# A nanobody against a dinitrogenase iron-molybdenum cofactor biosynthesis protein

The target is a dinitrogenase iron-molybdenum cofactor biosynthesis protein from Paenibacillaceae.

Target sequence: MEFQVAVASLDGVLINQHFGKNREFLIYRIQDNGEYELAERRELAAPCQSGQHHEDALVQAAKQLQDCSFVLVARIGPGAEKILAAHGIKAFEIYDRIDRAIDRLIQYLNGIKKKQESSTS

Starting nanobody, numbered sequentially along the chain: EVKLVESGGGLVQPGGSLRLSCAASGSDSNFPIMGWYRQTPGKQRDLVADIIIDGGPYYGDSVKGRFTISRDNTKNTVYLQMNSLKPEDTAVYYCYGEISGYNQYWGQGTQVTVSS

Predicted starting complex, target first:
């Protein structure tokens, strides 16, 4: 089915940003046929008011990315990864060009579908 | 003005080797990606290899194990060592560099011909 992927990039070429430091994401829409397009350049809102606890900022970021099934980042800490997972977002650490990383994600997902096909091999 | 200047192409026998070089000039910063594509008549350009800044190389399946890409960031230069060359490696090889999603640069291409 159709889904979205958030990519942490400042140059639009590489996935080169850490999750907790980066507020700007490129949102890609991926279709069942493997075609994809850049749908949005999204800047996450700053954390509210005096709630400056690191964990609160991560939850706010995850909520603002909840329309995405995946996040591709160069680095992510286990706390942030756990928070994203709690919001239905699977994170991947990958330092590579954006298009190749998305293609690898699509291949990964197609591989899962083929394992679920029990009638052939 | 950003320019990519290629060198090292030529005619070689099967099993031989060539080394391509590509120097970038006119850029204030290193390229996030530098690499090589090749094109044969009547076909689309295919990725041969690329290498990202401060990262590892990536190779197309048909050249993996035979070609080695490297870069020298102090010279803003990318190299392609081509070993165990085959007739199917015959193509025009284009140096490629990308600074952003909209700033893609191509060399003029250098012919590599593998023939007995």
């Amino acid at each position: 089915m159709e889904f979205q992927v958030a990519v942490a990039s400042l140059d639009g070429v590489l996935i080169n940003q850490h999750f907790g430091k980066n507020r700007e994401f490129l949102i890609y829409r991926i279709q069942d046929n493997g075609e994809y397009e850049l749908a949005e350049r999204r800047e996450l809102a700053a954390p509210c008011q005096s709630g400056q606890h690191h964990e609160d900022a991560l939850v706010q970021a995850a909520k603002q990315l909840q329309d995405c099934s995946f996040v591709l980042v160069a680095r992510i800490g286990p706390g942030a990864e756990k928070i994203l997972a709690a919001h239905g977002i699977k994170a991947f650490e990958i330092y590579d060009r954006i298009d190749r990383a998305i293609d690898r994600l699509i291949q990964y997902l197609n591989g899962i579908k083929k394992k679920q096909e029990s009638s052939t091999s | 003005e950003v320019k990519l200047v290629e060198s090292g192409g030529g005619l070689v026998q099967p099993g031989g080797s060539l080394r391509l070089s590509c120097a970038a000039s006119g850029s204030d910063s290193n390229f996030p990606i530098m690499g090589w594509y090749r094109q044969t008549p009547g076909k689309q350009r295919d990725l041969v290899a690329d290498i990202i800044i401060d990262g590892g190389p990536y190779y197309g399946d048909s050249v993996k194990g035979r070609f080695t890409i490297s870069r020298d960031n102090t010279k803003n230069t990318v190299y392609l060592q081509m070993n165990s060359l085959k007739p199917e490696d015959t193509a025009v090889y284009y140096c490629y560099g990308e600074i952003s999603g909209y700033n893609q640069y191509w060399g003029q291409g250098t012919q590599v011909t593998v023939s007995s």

All structures and binding effects here are model predictions, and experiments might show otherwise.

## Step 1: Tyr58→Asp/Tyr102→Asp

The binder's Tyr58, in CDR2, rests against target Arg100, while its Tyr102, in CDR3, has no steady partner. There is reason to expect that changing both to aspartate weakens binding. The variant has no reliable pose, and the starting design remains the incumbent, the best so far. Aspartate could pair with arginine, but may be too short to replace the ring's contact.

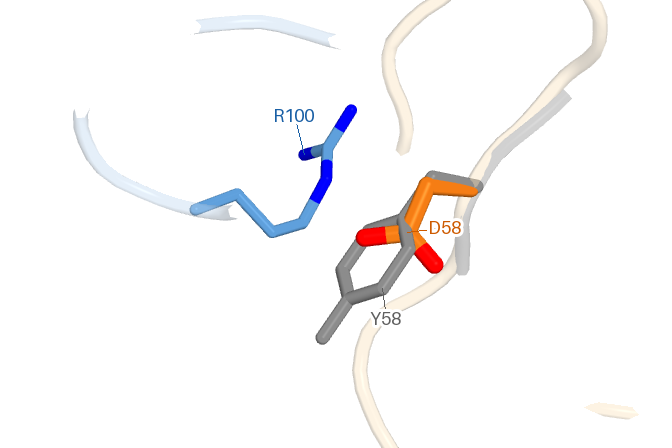
Tyr58→Asp near target Arg100, overlaid on the incumbent's pose, with the old side chain gray, the new one orange and target residues blue. Each close-up shows one of several predicted models, with close polar atoms joined by dashes; the text follows the consensus of the predictions, so the two can differ.

## Step 2: Tyr58→Trp

This mutation enlarges the binder ring that lies against target Arg100. Its predicted effect on binding is negative, and no convincing complex forms. Since tryptophan also offers arginine an aromatic face, the site probably depends on tyrosine's particular size or hydroxyl.

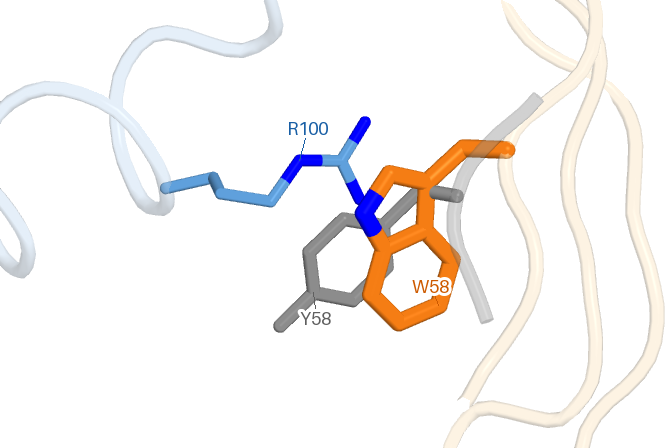
Tyr58→Trp beside target Arg100.

## Step 3: Ile52→Phe/Tyr102→Ser

In CDR2, Ile52 packs against target Leu14, Tyr95 and Asp96, whereas the binder's Tyr102 has no lasting contact. For this pair, the computed binding verdict is unfavorable. The variant's placement is uncertain. A rigid phenyl ring may crowd the space that isoleucine fills, though the serine could equally be responsible.

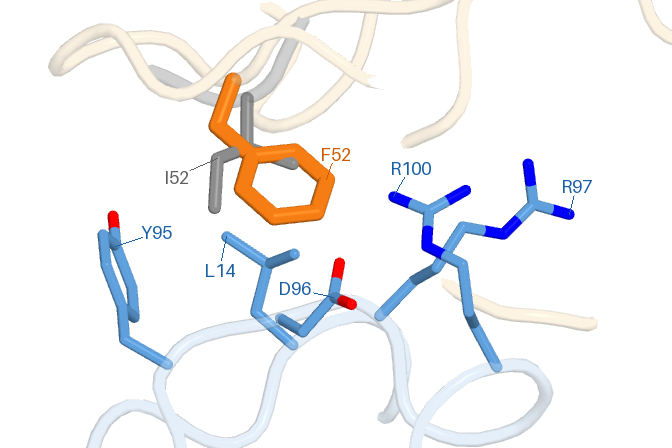
Ile52→Phe overlaid on the incumbent's pose, with target Leu14, Tyr95, Asp96, Arg97 and Arg100.

## Step 4: Ile33→Leu/Gly101→Tyr

The binder's Ile33, in CDR1, contacts target Val13, Leu14 and Arg97. Its Gly101, in CDR3, grazes target Asp11, Gly12 and Val13. Together the mutations are predicted to make the nanobody bind worse, leaving it without a dependable pose. Leucine moves the side chain's branch outward and tyrosine adds a large ring, so either might disturb the fit.

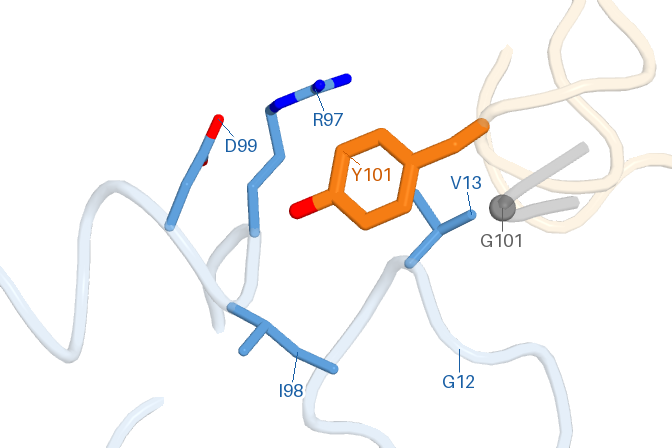
Gly101→Tyr with target Gly12, Val13, Arg97, Ile98 and Asp99.

## Step 5: Asp50→Trp/Ile52→Val/Ser100→Tyr

Asp50, in CDR2, forms salt bridges with target Arg97 and Arg100. The binder's Ile52 meets target Leu14, Tyr95 and Asp96, and its Ser100, in CDR3, brushes target Asp11 and Val13. Weaker binding is expected from this combination. No clear binding mode emerges. Removing the negative charge that serves both arginines is a plausible cause, but it is not tested alone.

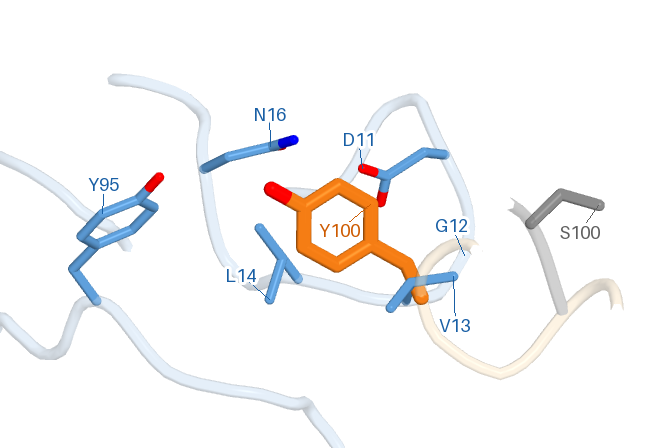
Ser100→Tyr overlaid on the incumbent's pose, with target Asp11, Gly12, Val13, Leu14, Asn16 and Tyr95.

## Step 6: Pro32→Ala/Tyr58→Leu/Tyr102→Glu

Pro32, in CDR1, sits against target Val13 and Leu14. The binder's Tyr58 lies on target Arg100, and its Tyr102 lacks a regular partner. The modelled effect on binding is negative, with no trustworthy pose. Alanine gives up proline's nonpolar ring and backbone restraint, while leucine lacks tyrosine's flat face. Both losses may matter, as may the added charge.

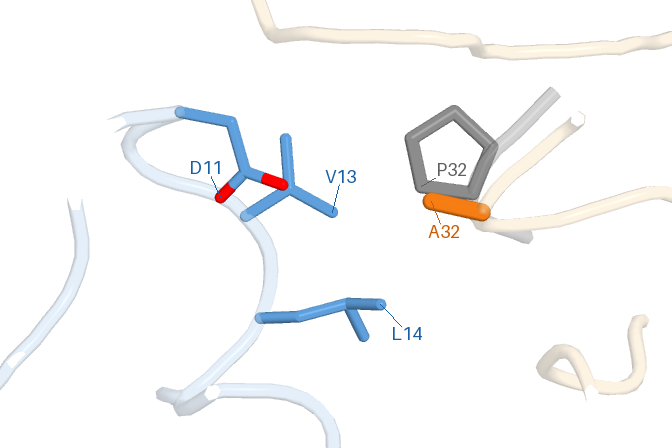
Pro32→Ala with target Asp11, Val13 and Leu14.

## Step 7: Pro32→Leu/Tyr58→Arg/Ile99→Tyr

The binder's Pro32 contacts target Val13 and Leu14, and its Tyr58 contacts target Arg100. In CDR3, Ile99 only skims target Asp11 and Val13. The predicted verdict on binding is unfavorable, and the docking is unresolved. Arginine at binder position 58 could repel the target's arginine, although the other mutations cloud that reading.

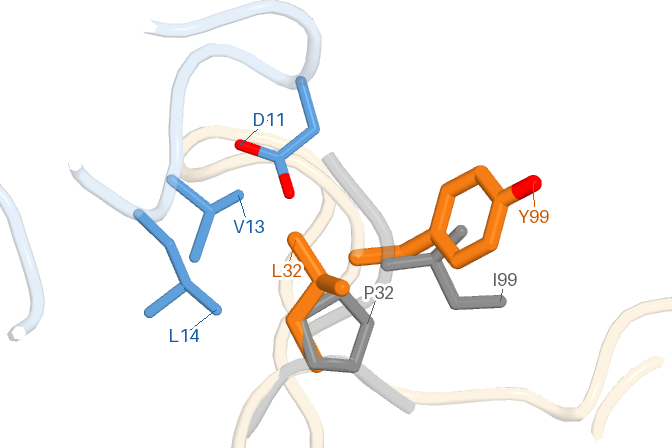
Pro32→Leu/Ile99→Tyr overlaid on the incumbent's pose, with target Asp11, Val13 and Leu14.

## Step 8: Tyr102→Ile

Here the binder's Tyr102, which holds no steady contact with the target, changes alone. The mutation is predicted to make the nanobody bind worse, and no firm pose results. The contacts do not explain this. Tyrosine may support the shape of CDR3, which would also fit steps 1, 3 and 6, where it is replaced.

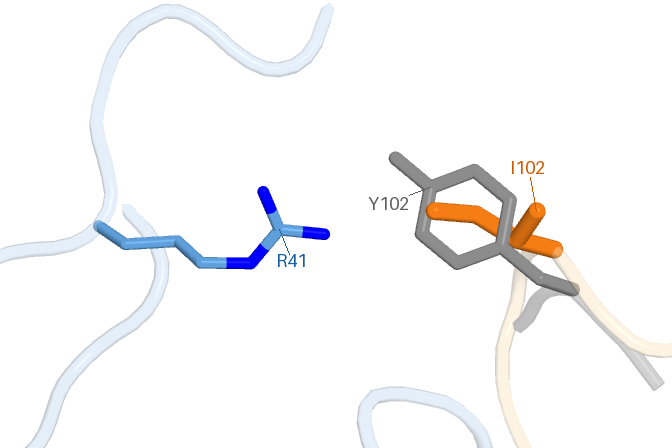
Tyr102→Ile near target Arg41.

## Step 9: Pro32→Asn/Ile53→Leu/Ser100→Gly

The binder's Pro32 rests on target Val13 and Leu14, and its Ser100 lightly touches target Asp11 and Val13. Ile53, in CDR2, makes a backbone hydrogen bond to target Tyr95. There is reason to expect weaker binding from these mutations. The variant finds no well-defined position. Asparagine brings a polar group to a nonpolar patch and glycine may loosen CDR3, but neither effect is isolated.

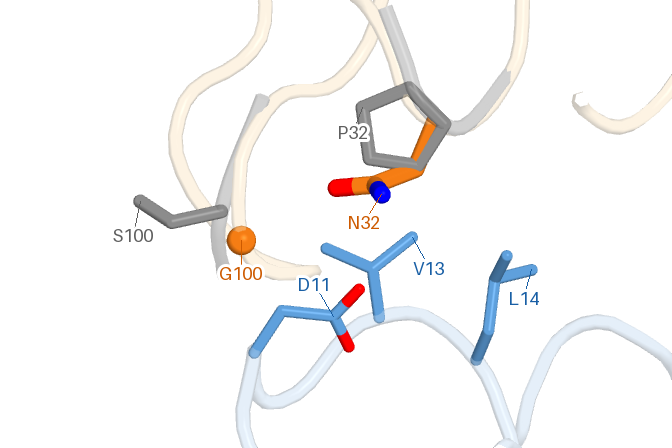
Pro32→Asn/Ser100→Gly overlaid on the incumbent's pose, with target Asp11, Val13 and Leu14.

## Step 10: Ile33→Val

This mutation trims a methyl group from the binder's Ile33, which touches target Val13, Leu14 and Arg97. The computed effect on binding is positive, and the variant becomes the incumbent. Val33 keeps only the packing against target Arg97, so added contact at this residue does not explain the gain. Valine retains the branch next to the backbone, unlike the leucine of step 4, and its smaller size may let the surfaces settle together.

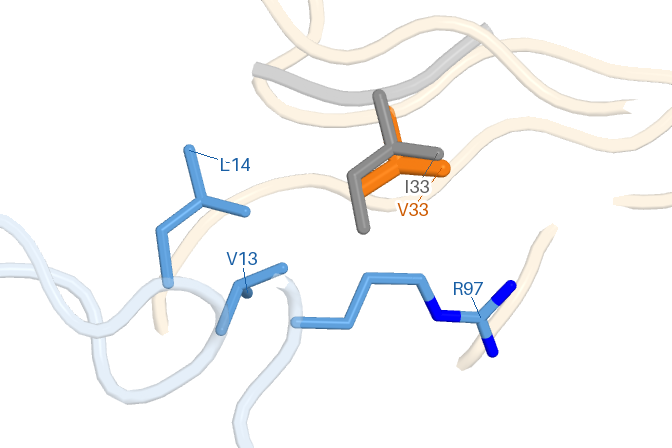
Ile33→Val with target Val13, Leu14 and Arg97.

## Step 11: Ile52→Leu/Gly101→Leu

In the incumbent, Ile52 packs against target Leu14 and Tyr95, and Gly101 just reaches target Asp11. For the two leucines, the predicted binding verdict is favorable, and both are carried forward.

Leu52 keeps the same partners, and Leu101 makes a backbone-to-backbone hydrogen bond with target Asp11. Elsewhere, the binder's Val33 gains packing on target Leu14 and its Asp54 on target Tyr95, while its Ile53 loses the backbone bond to Tyr95. Replacing glycine may steady CDR3 for the new bond. The tyrosine variant of step 4 suggests that bulk alone may not suffice, and the credit cannot be divided between the leucines.

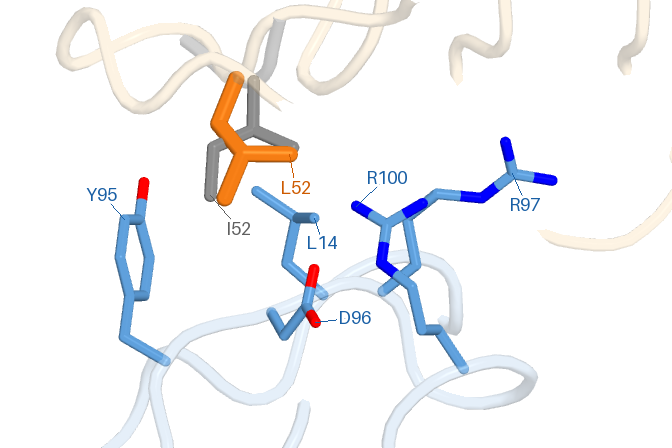
Ile52→Leu with target Leu14, Tyr95, Asp96, Arg97 and Arg100.

## Step 12: Asp54→Asn/Glu98→His

Asp54, in CDR2, hydrogen-bonds to target Tyr95 and packs against it. Glu98, in CDR3, lies against target Val13. The pair is predicted to make the nanobody bind far worse, and the incumbent stands. No credible pose remains. The mutations remove two negative charges from a binder that faces target arginines, but the contacts do not establish that as the cause.

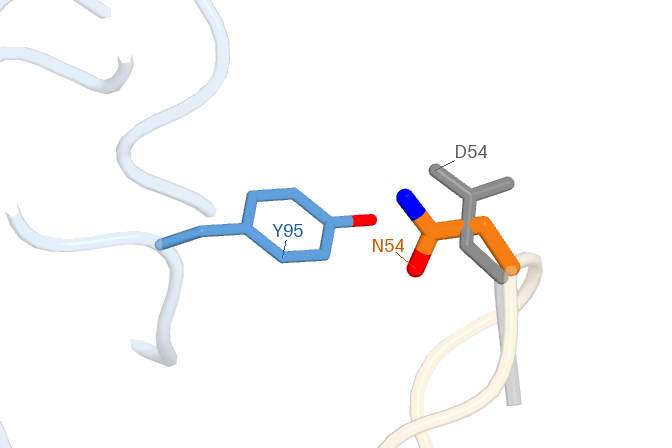
Asp54→Asn overlaid on the incumbent's pose, with target Tyr95.

## Step 13: Ile99→Leu/Ser100→Asn

Both of these CDR3 residues make only glancing contact with target Asp11 and Val13. The mutations are expected to strengthen binding, and both enter the incumbent. The new residues remain peripheral, with Leu99 grazing target Val13 and Asn100 grazing both. However, the binder's Pro32 now packs on target Asp11, and its Leu101 on target Leu38. The benefit is probably indirect, through a loop shape that seats other residues better.

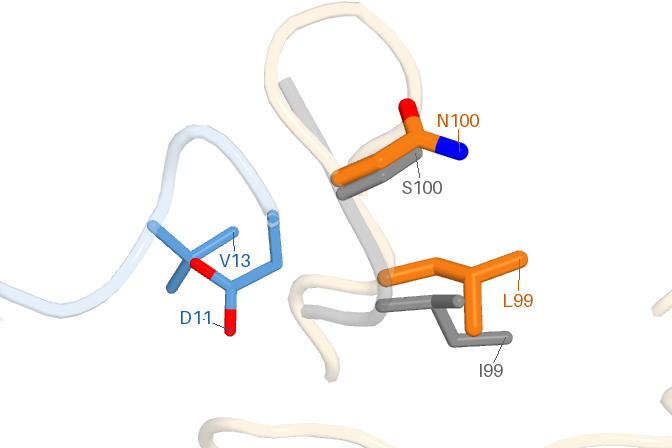
Ile99→Leu/Ser100→Asn with target Asp11 and Val13.

## Step 14: Asp54→Asn/Glu98→His

This pair now meets the revised CDR3. The binder's Asp54 still hydrogen-bonds to target Tyr95, and its Glu98 still contacts target Val13. The modelled effect on binding is strongly negative, again without a reliable pose. The changes at binder positions 99 and 100 apparently do not offset whatever the pair disturbs.

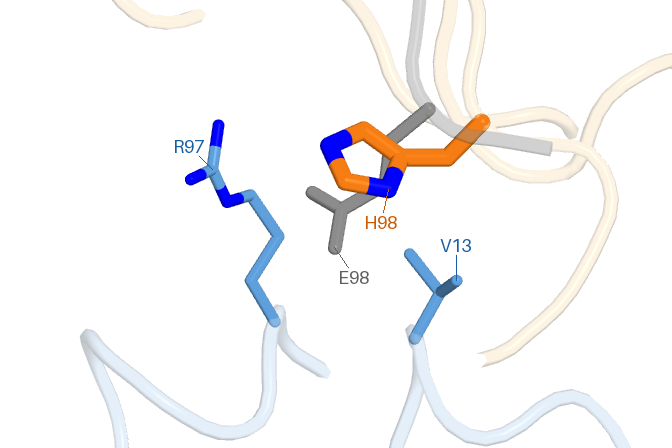
Glu98→His with target Val13 and Arg97.

## Step 15: Asp54→Asn/Gly56→Ser/Glu98→His

The mutations of Asp54, bonded to target Tyr95, and Glu98, packed on target Val13, are joined by one at Gly56, a CDR2 residue with no steady target contact. The computed binding verdict is favorable, and all three are kept.

Asn54 packs on target Tyr95 without the hydrogen bond, His98 packs on target Val13, and Ser56 has no lasting partner. Only the serine distinguishes this variant from that of step 14, so it accounts for the reversal, and lost charge cannot fully explain the earlier results. The contacts do not show how it acts. It may restrict the CDR2 backbone to a shape that accommodates Asn54, though it is never tried alone.

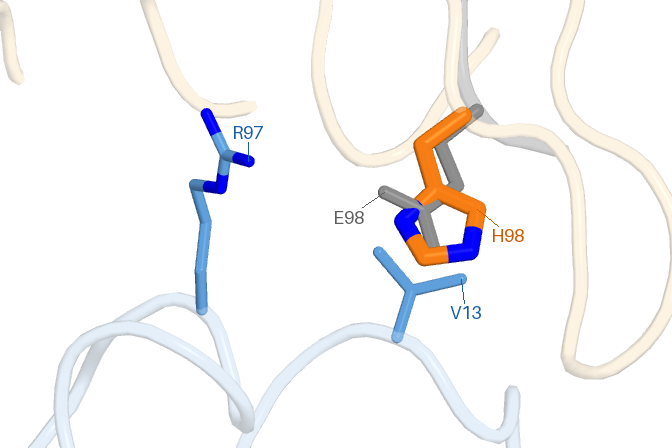
Glu98→His with target Val13 and Arg97.

## Step 16: Tyr58→Glu/Leu101→Glu/Tyr102→Phe

The binder's Tyr58 rests on target Arg100, and its Tyr102 brushes target Arg41. Its Leu101 holds the backbone bond to target Asp11 and packs against target Gly12, Leu38 and Arg41. These mutations are predicted to make the nanobody bind far worse, and none is kept. The pose becomes uncertain. Glutamate at binder position 101 would put a negative charge near target Asp11 and Leu38, which may be costly, but both tyrosines are lost too.

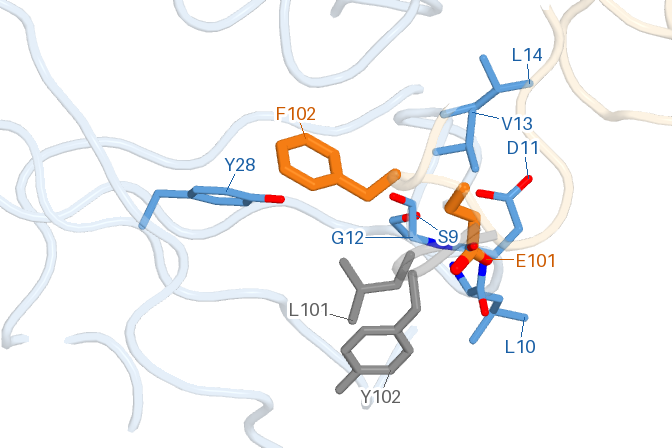
Leu101→Glu/Tyr102→Phe overlaid on the incumbent's pose, with target Ser9, Leu10, Asp11, Gly12, Val13, Leu14 and Tyr28.

## The resulting design

The best design is that of step 15, carrying Ile33→Val/Ile52→Leu/Asp54→Asn/Gly56→Ser/Glu98→His/Ile99→Leu/Ser100→Asn/Gly101→Leu. It is predicted to bind far better than the starting nanobody, and its interface is modelled with confidence.

Final sequence: EVKLVESGGGLVQPGGSLRLSCAASGSDSNFPVMGWYRQTPGKQRDLVADILINGSPYYGDSVKGRFTISRDNTKNTVYLQMNSLKPEDTAVYYCYGHLNLYNQYWGQGTQVTVSS

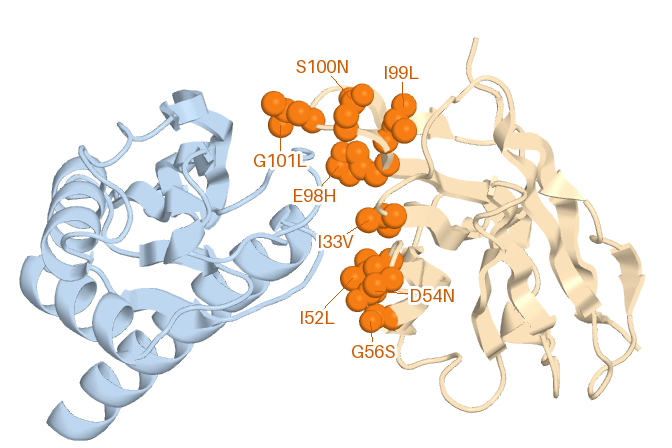
The final complex, with the target pale blue, the binder pale orange and side chains that differ from the start as orange spheres.

## What this target wants from a binder

At target Arg97 and Arg100, the predictions favor an acidic partner for both, supplied by the binder's Asp50. Framework Tyr37 adds a hydrogen bond to Arg97, and binder Tyr58 lays its ring against Arg100.

Along the target loop from Asp11 to Leu14, they favor compact nonpolar residues at binder positions 32 and 33, proline and valine, with His98 also against target Val13. The binder's Leu52 spans target Leu14 and Tyr95, and its Asn54 packs on Tyr95. Binder position 101 suits leucine, whose backbone bonds to target Asp11 while it packs against target Gly12, Leu38 and Arg41.

Binder residues with little or no contact also count. The predictions favor keeping Tyr102, using Leu99 with Asn100, and introducing Asn54 and His98 only alongside Ser56. They argue against replacing Tyr58, even with tryptophan or an acid. More tentatively, since these mutations come only in combinations, they discourage losing Pro32 or Asp50, placing aromatic rings at binder positions 52 and 99 to 101, and putting an acid at 101.